Antibody Fv variants against a bacterial DUF721 domain-containing protein

The starting design was an antibody Fv, a pair of heavy-chain and light-chain variable domains, modelled against a largely helical surface of a bacterial DUF721 domain-containing protein. All structures and outcomes here were computed, and none rests on a binding measurement. Residues are numbered sequentially along each chain, without an antibody numbering scheme.

Target sequence: MKRKKFSIKPSQIPDIKTVLNETLKGSSLRLLLNKGVIINLFNEIINSLNPIFNSTVKVEDLNLKTKIIVVNVKNSTVKNEIFMYRSYIMNMINEKAGKKVINKIIFK

Starting design: VH: EVQLQQSGAELVRPGALVKLSCKASGFTSPNYIIHWVKQRPEQGLEWIGWILPGKDYTIYDPRFRGKASITADTSSNTAYLQLSSLTSEDAAVYYCATGKPGEGAGVAYWGQGTTLTVSA VL: DIQMTQSPSSLFASLGGKVTITCKASQDIENYLAWFQHKPGKGPRLLIHYASTLQPGIPSRFSGSGSGRDYSFSISNLEPEDIATYYCLQLYADSTFGGGTKLEIK

In silico complex, binder last:
């Protein structure tokens, strides 16, 4: 839906994120959710919590049917700390995916 | 050094509403979790919930949904616990707790507690 | 919801002695368990997290062990400042405290 563009100021032009969000809202089937997309969402979310997580936390497996994501954490201190964010991480993945795609994170 | 300073003791009437505060200092990151815990002598320690202020995200224990509301003001580094429809069962000491990412279990630092008394 | 059964509810011990407190979870909590010391008028103090990892600044006479559903906490060489109530906390699913153990020293 386009507003009467000839009256829109240049500073009111939506950015790329705004345009993408409006396109996704207009289509219930446009977002293809595969393992790669969900893993990228996971990595973005943990980076926003603490950039140190990116260097020590690695997705090992993702099962889209069971909705279980398995992550490897080689540092026991980081493992304990990232576990505290597990509910936040799962909810943000599901919100960005637009449906429930993860219901459990296993930390090894 | 991380420090949590809680608001002073409260004396309130049944059915009232109260808002307790927990001011955090000594953090350099906006992504710290603030937990709220209730302590009654006969009940021990009970987890209420937590908030991630930098992301405006909150989780509650099911037993406290409808009773507790956790909010935060990131500009003042203060978390709040609001308790509604107060009864004698809400009389307790309330703690906030936190930890830096990568330290302990995320509950390494505790406030001094706020005593809530509910009386007619 | 995960239940934590902490035993004993209270105990007496002698200075220089050793005590052991246990917590049993209603399901496997994968070592996501912490131990706290709580003294009246003060906030709880974290002693041990992830079942056996001592917090910085906590004396080595405090220790934790266990796995699965069964966890233990011990204090050796008991000192007068160890008079407190001790709690376990599971951090596996939301959080649940044990009922507490009141330690008294004669």
């Amino acid at each position: 839906m386009k507003r009467k563009k000839f009256s829109i100021k240049p500073s009111q032009i939506p950015d790329i994120k705004t345009v993408l969000n409006e396109t996704l809202k207009g289509s219930s089937l446009r977002l293809l959710l595969n393992k790669g997309v969900i893993i990228n969402l996971f990595n973005e979310i943990i980076n926003s919590l603490n950039p140190i997580f990116n260097s020590t936390v690695k997705v090992e497996d993702l099962n889209l049917k069971t909705k279980i994501i398995v992550v490897n954490v080689k540092n026991s201190t980081v493992k304990n700390e990232i576990f505290m964010y597990r509910s936040y991480i799962m909810n943000m993945i599901n919100e960005k995916a637009g449906k429930k795609v993860i219901n459990k994170i296993i930390f090894k | 050094e991380v420090q949590l300073q809680q608001s002073g003791a409260e004396l309130v009437r049944p059915g009232a509403l109260v808002k307790l505060s927990c001011k955090a200092s000594g953090f350099t990151s906006p992504n710290y979790i603030i937990h709220w815990v209730k302590q009654r002598p006969e009940q021990g320690l009970e987890w209420i919930g937590w908030i991630l202020p930098g992301k405006d995200y909150t989780i509650y224990d099911p037993r406290f949904r409808g009773k507790a509301s956790i909010t935060a003001d990131t500009s003042s580094n203060t978390a709040y616990l609001q308790l509604s429809s107060l009864t004698s069962e809400d009389a307790a000491v309330y703690y906030c707790a936190t930890g830096k990412p990568g330290e302990g279990a995320g509950v390494a630092y505790w406030g001094q507690g706020t005593t809530l008394t509910v009386s007619a | 919801d995960i239940q934590m059964t902490q035993s004993p509810s209270s105990l007496f011990a002698s200075l220089g002695g050793k005590v052991t407190i246990t917590c049993k979870a209603s399901q496997d909590i994968e070592n996501y368990l912490a131990w706290f010391q709580h003294k009246p008028g003060k906030g709880p103090r974290l002693l041990i997290h992830y079942a056996s990892t001592l917090q910085p600044g906590i004396p080595s006479r405090f220790s934790g062990s266990g796995s699965g559903r069964d966890y233990s906490f011990s204090i050796s060489n008991l000192e007068p400042e160890d008079i407190a109530t001790y709690y376990c906390l599971q951090l596996y699913a939301d959080s649940t405290f044990g009922g507490g153990t009141k330690l008294e020293i004669k």

Heavy-chain Ile33 and Leu52 lay against target Tyr85, while heavy-chain Leu52, Lys55 and Tyr57 gathered around target Tyr88. Heavy-chain Asn31 hydrogen-bonded to the backbone of target Leu49 and, through its own backbone, to target Tyr85. Light-chain Tyr32 and Tyr92 both rested on target Phe83. Each variant was built on and compared with the best design up to that point, called the reference, which was initially the starting design.

Light-chain Y32I put a branched aliphatic side chain in place of the CDR-L1 tyrosine that met target Phe83. Predicted binding was much weaker. The variant could not be placed reliably on the target, so its contacts were unknown. Isoleucine is hydrophobic but shorter than tyrosine and has no flat face, which suggests that Phe83 was better served by a ring.

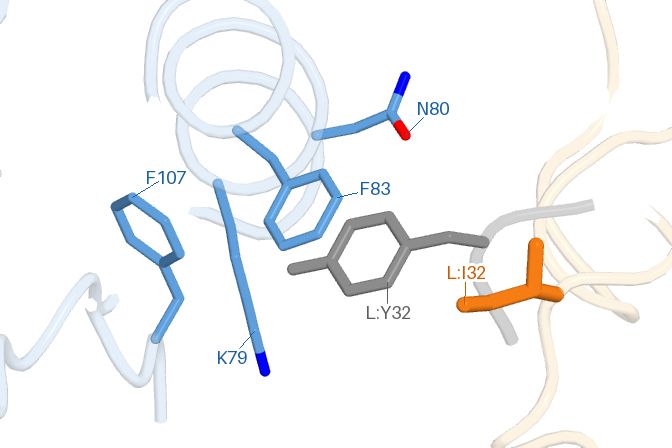
Light-chain Y32I laid onto the reference pose near target Lys79, Asn80 and Phe83, with the old side chain in gray, the new one in orange and target residues in blue. Only one of the repeated predictions is pictured each time, with dashes for its possible hydrogen bonds; the text follows the consensus of the predictions, so the two can differ.

Light-chain Y92W changed the other tyrosine on target Phe83, a CDR-L3 residue whose backbone also hydrogen-bonded to target Arg86. The variant scored about level with the reference and was not kept. Tryptophan preserved both interactions, although heavy-chain Tyr57 lost touch with target Met92. The position apparently had room for a larger aromatic group without profiting from it.

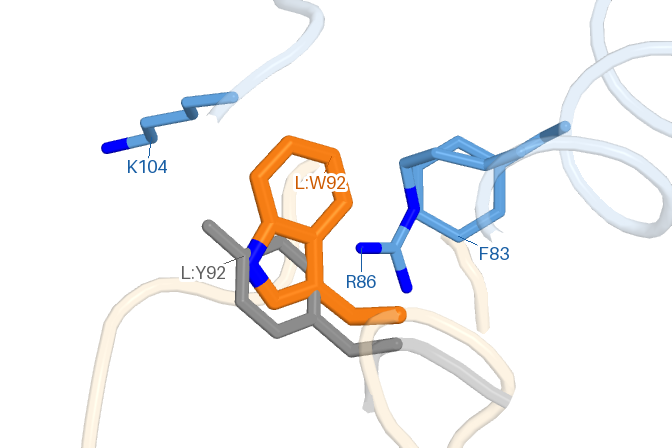
Light-chain Y92W with target Phe83, Arg86 and Lys104.

Light-chain A93Y enlarged the neighbouring alanine, which only grazed target Arg86. This change was expected to hurt badly, and no dependable pose emerged. Tyrosine can pair well with arginine, but here its bulk may have crowded the loop beside the backbone hydrogen bond from light-chain Tyr92.

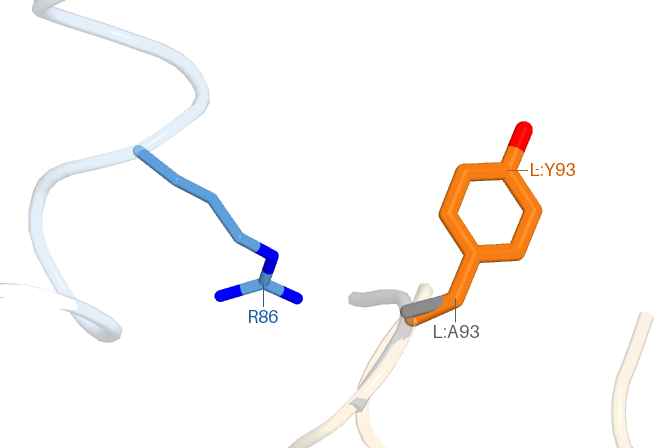
Light-chain A93Y laid onto the reference pose beside target Arg86.

Heavy-chain K55M + light-chain Y92L replaced the lysine lying against target Tyr88 and the tyrosine that engaged target Phe83 and Arg86. The pair scored far below the reference, and its position on the target was uncertain. Methionine kept much of lysine's length but lacked its charged, hydrogen-bonding tip, while leucine removed a ring from beside Phe83. Either loss could have been responsible.

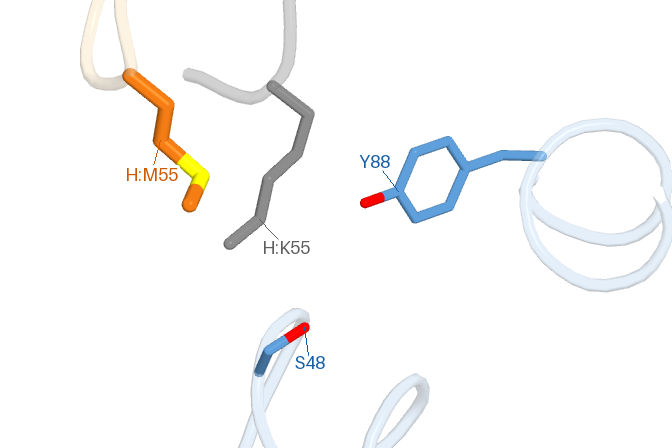
Heavy-chain K55M laid onto the reference pose with target Ser48 and Tyr88.

Heavy-chain K55R + light-chain Y32L again altered partners of target Tyr88 and Phe83, this time retaining the positive charge at heavy-chain position 55. The variant was predicted to bind much worse and yielded no trustworthy pose. Since Y32I alone had done similar damage, losing the light-chain ring was a plausible cause, but the effect of the arginine could not be separated out.

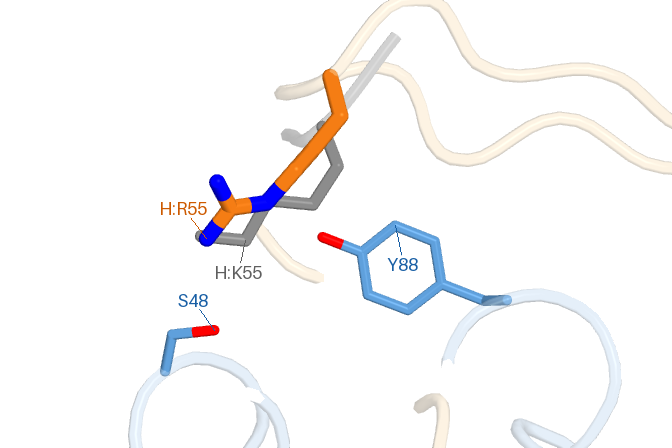
Heavy-chain K55R laid onto the reference pose with target Ser48 and Tyr88.

Heavy-chain H35P replaced a histidine at the end of CDR-H1 that had no consistent contact with the target. Predicted binding was essentially unchanged, and the reference stayed. The proline also made no regular contact, but the interface shifted. Heavy-chain Asn31 traded its hydrogen bond to target Leu49 for side-by-side contact, and light-chain Tyr50 reached target Ser76 and Asn80. Heavy-chain Tyr57 lost its hydrogen bond to target Asn91 and its contact with Met92. These gains and losses may have cancelled.

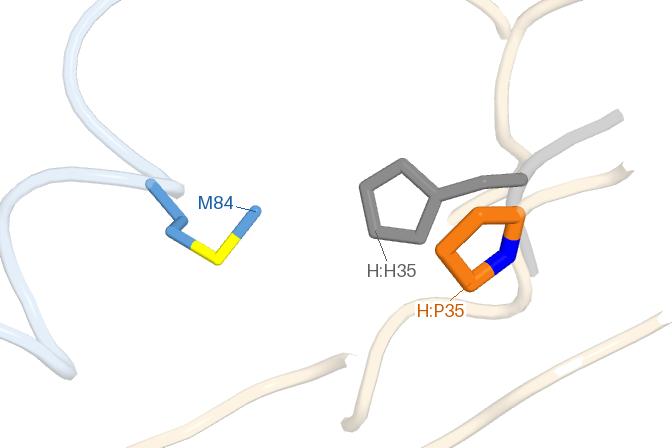
Heavy-chain H35P with target Met84.

Heavy-chain E103K reversed the charge of a CDR-H3 glutamate that had no lasting partner on the target. The variant was far inferior by the score and could not be positioned with confidence. The contacts did not explain this. The target is rich in lysine, so added positive charge may have been unwelcome, or the glutamate may have helped to shape the loop.

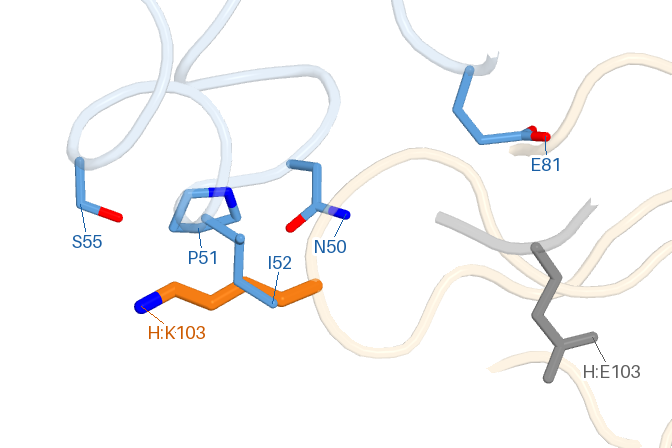
Heavy-chain E103K laid onto the reference pose near target Asn50, Pro51, Ile52, Ser55 and Glu81.

Heavy-chain A105P placed proline further along CDR-H3, where alanine brushed target Met84. Predicted binding fell sharply, leaving no reliable pose. Proline restricts backbone angles and removes the amide hydrogen, and the loop may have been unable to accept that at this position.

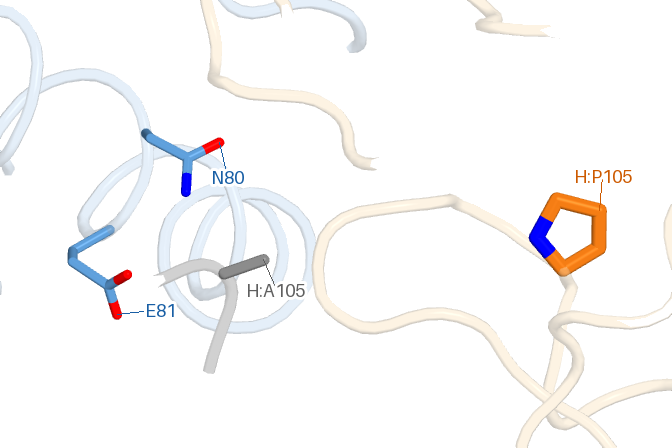
Heavy-chain A105P laid onto the reference pose with target Asn80 and Glu81.

Heavy-chain L52F enlarged the CDR-H2 leucine that touched both target Tyr85 and Tyr88. It scored well below the reference, a large loss, and the arrangement of the complex was unresolved. An aromatic side chain can suit tyrosine neighbours, but leucine probably already filled the available space.

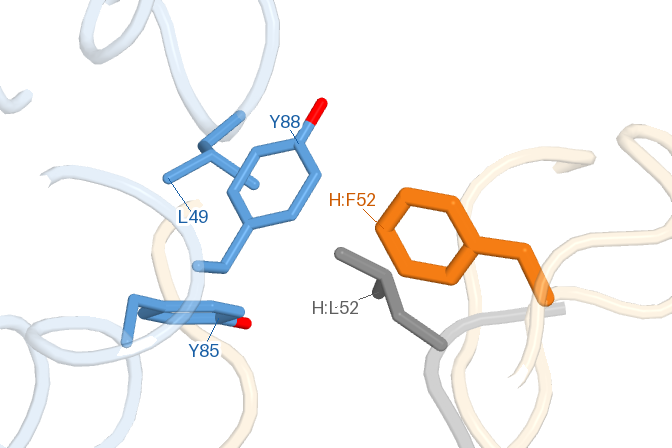
Heavy-chain L52F laid onto the reference pose among target Leu49, Tyr85 and Tyr88.

Light-chain D94P replaced a CDR-L3 aspartate that made no sustained target contact. Predicted binding was stronger, and this variant became the reference. The proline did not engage the target either. Instead, heavy-chain Tyr57 gained contact with target Ser87 and a hydrogen bond to its backbone, giving up the bond to target Asn91 and the contact with Met92. Light-chain Tyr50 came against target Asn80. The benefit thus appeared indirect, perhaps from a stiffer CDR-L3 or the removal of an unneeded charge.

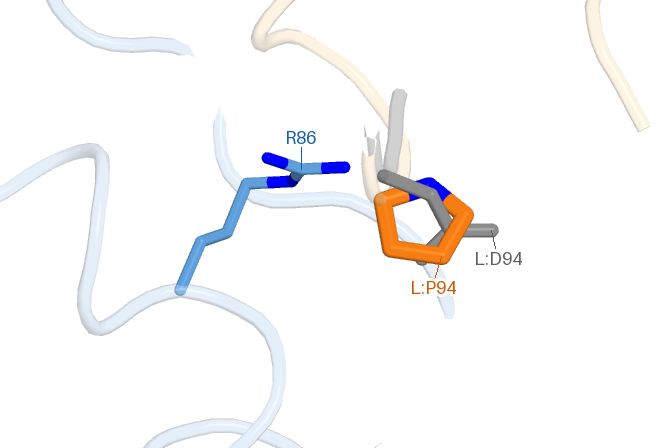
Light-chain D94P with target Arg86.

Heavy-chain K55N shortened a lysine that, in the new reference, hydrogen-bonded to target Ser48 and lay against Ser48, Leu49 and Tyr88. The variant was predicted to bind worse, with no well-defined pose. Asparagine can form hydrogen bonds, but it is uncharged and was probably too short to run along Tyr88 and still reach Ser48.

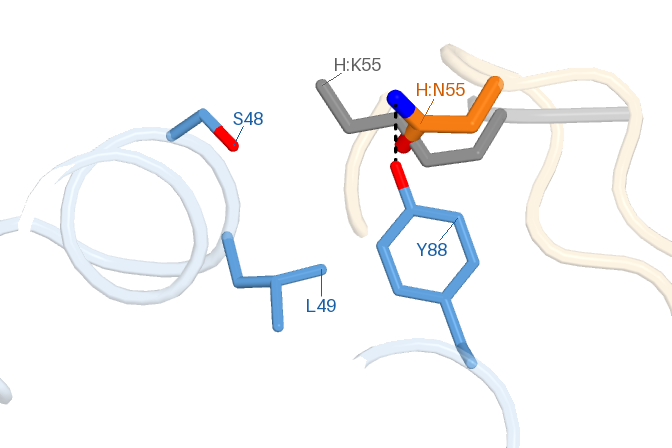
Heavy-chain K55N with target Ser48, Leu49 and Tyr88.

Heavy-chain L52F was then tried on the reference carrying light-chain D94P, where the leucine still touched target Tyr85 and Tyr88. Once more it was expected to hurt greatly, and the pose was unreliable. The same result on both backgrounds supported the idea that this site could not accommodate the larger, rigid ring.

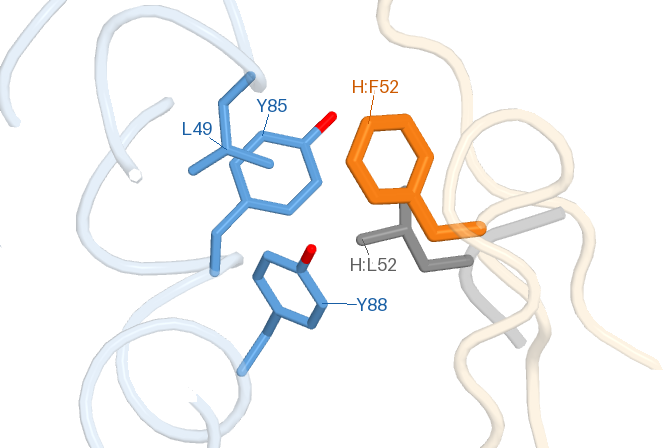
Heavy-chain L52F with target Leu49, Tyr85 and Tyr88.

Heavy-chain Y57I changed the tyrosine that spanned target Ser87, Tyr88 and Asn91 and hydrogen-bonded to the Ser87 backbone. Predicted binding was far weaker, and no convincing placement was found. Isoleucine has neither the broad ring nor the hydroxyl, so it likely sacrificed both surface coverage and the polar link.

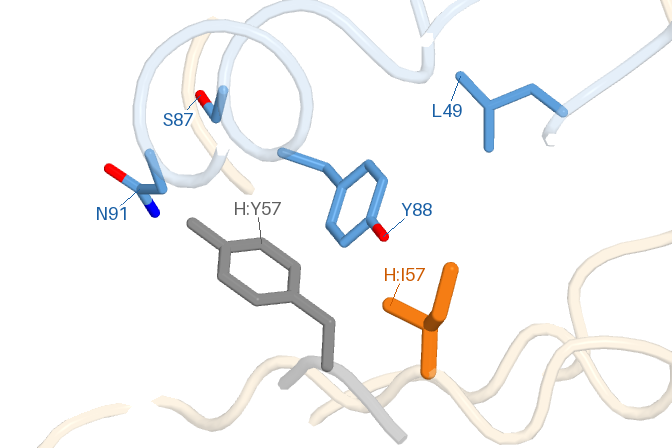
Heavy-chain Y57I with target Leu49, Ser87, Tyr88 and Asn91.

Heavy-chain G104R + light-chain Y50E introduced opposite charges, replacing a glycine that skimmed target Asn80 and Glu81 and a tyrosine that rested on Asn80. The pair was inferior by the score. The arginine made contact with Asn80 but formed no salt bridge to Glu81, and the glutamate only just reached Asn80. Heavy-chain Lys55 gained a hydrogen bond to the backbone of target Ser48, while heavy-chain Tyr57 lost its bond to target Ser87. The lost tyrosine contact and hydrogen bond may have outweighed the gains, though neither change could be blamed individually.

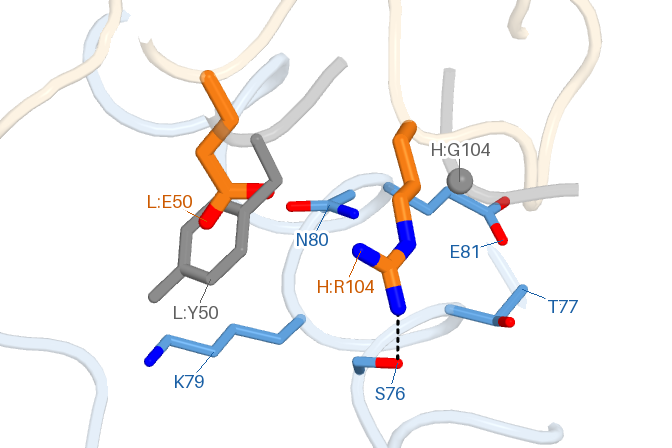
Heavy-chain G104R + light-chain Y50E with target Ser76, Thr77, Lys79, Asn80 and Glu81.

Heavy-chain P53L + K55R changed a CDR-H2 proline with no regular target contact and the lysine that met target Ser48, Leu49 and Tyr88. The variant scored far above the reference and replaced it. Leu53 stayed clear of the target. Arg55 no longer touched Leu49, but it lay against Ser48 and Tyr88 and hydrogen-bonded to both, including the Ser48 backbone. Arginine's flat guanidinium group can donate hydrogen bonds in several directions, which plausibly suited this site, while removing the proline may have let the loop adjust. The credit could not be divided between them. The result did strengthen the suspicion that light-chain Y32L had caused the loss in the earlier arginine variant.

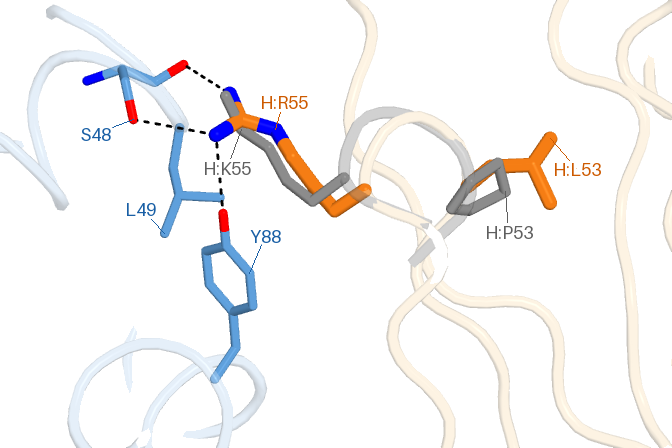
Heavy-chain P53L + K55R with target Ser48, Leu49 and Tyr88.

Heavy-chain G106P replaced a CDR-H3 glycine that had only marginal contact with target Met84. The change was expected to help and was carried into the reference. Pro106 settled against Met84, and light-chain Leu91 gained contact with the same methionine. The proline ring offered a nonpolar surface that glycine lacked and may also have steadied the loop. The contrast with neighbouring A105P suggested that the value of a proline depended on its exact position.

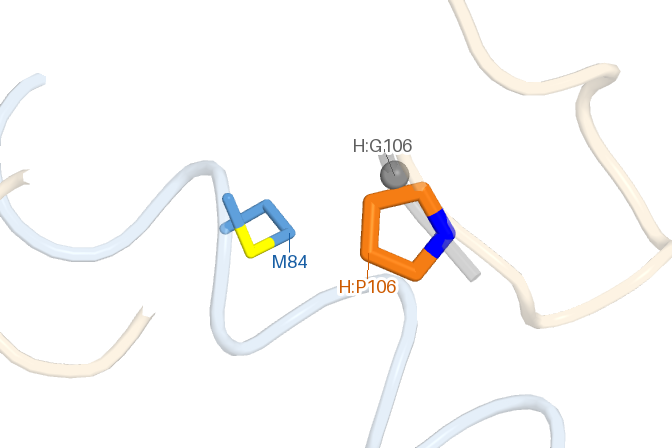
Heavy-chain G106P with target Met84.

Heavy-chain G104S added a small polar side chain where glycine lightly touched target Thr77, Asn80 and Glu81. There was no appreciable difference in predicted binding, and the change was not adopted. The serine sat against Thr77 and Asn80, and light-chain Tyr32 also reached Asn80. No new hydrogen bond appeared, which may be why closer contact with this polar patch brought no gain.

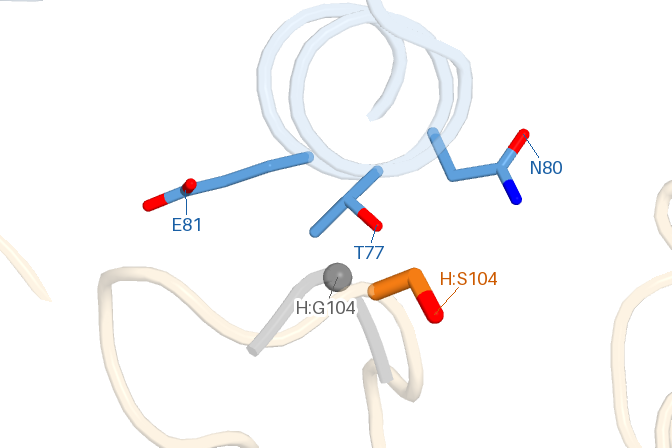
Heavy-chain G104S with target Thr77, Asn80 and Glu81.

The best design overall carried heavy-chain P53L + K55R + G106P and light-chain D94P. It was predicted to bind much better than the starting design, and its interface was modelled with confidence.

Final design: VH: EVQLQQSGAELVRPGALVKLSCKASGFTSPNYIIHWVKQRPEQGLEWIGWILLGRDYTIYDPRFRGKASITADTSSNTAYLQLSSLTSEDAAVYYCATGKPGEGAPVAYWGQGTTLTVSA VL: DIQMTQSPSSLFASLGGKVTITCKASQDIENYLAWFQHKPGKGPRLLIHYASTLQPGIPSRFSGSGSGRDYSFSISNLEPEDIATYYCLQLYAPSTFGGGTKLEIK

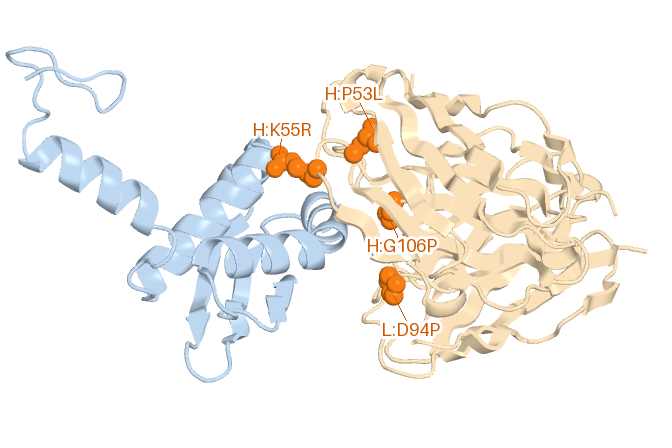
The whole final complex, with the target in pale blue, the binder in pale orange and the side chains that differ from the start as orange spheres.

The predictions favored a binder that covered target Phe83, Met84, Tyr85 and Tyr88 and made hydrogen bonds around them. Phe83 was best met by aromatic side chains at light-chain positions 32 and 92, with tyrosine or tryptophan acceptable at 92. Met84 took compact nonpolar partners, namely heavy-chain Ile33 and Pro106 and light-chain Leu91. Tyr85 and Tyr88 suited leucine at heavy-chain position 52, with tyrosine at 57 extending to target Ser87 and Asn91. At heavy-chain position 55, a long, positively charged hydrogen-bond donor was favored for target Ser48 and Tyr88, the best being arginine together with heavy-chain Leu53. Heavy-chain Asn31 supplied hydrogen bonds to target Ser48, Leu49 and Tyr85, the backbones of heavy-chain Gly102 and light-chain Tyr92 bonded to target Glu81 and Arg86 respectively, and light-chain Tyr50 covered target Asn80.

The predictions argued against replacing the interface tyrosines with aliphatic residues, putting a bulky ring at heavy-chain position 52 or light-chain position 93, shortening heavy-chain position 55, or placing lysine at heavy-chain position 103. They also disfavored the charged pair of heavy-chain Arg104 and light-chain Glu50. Proline was favored at light-chain position 94 and heavy-chain position 106, but strongly disfavored at heavy-chain position 105.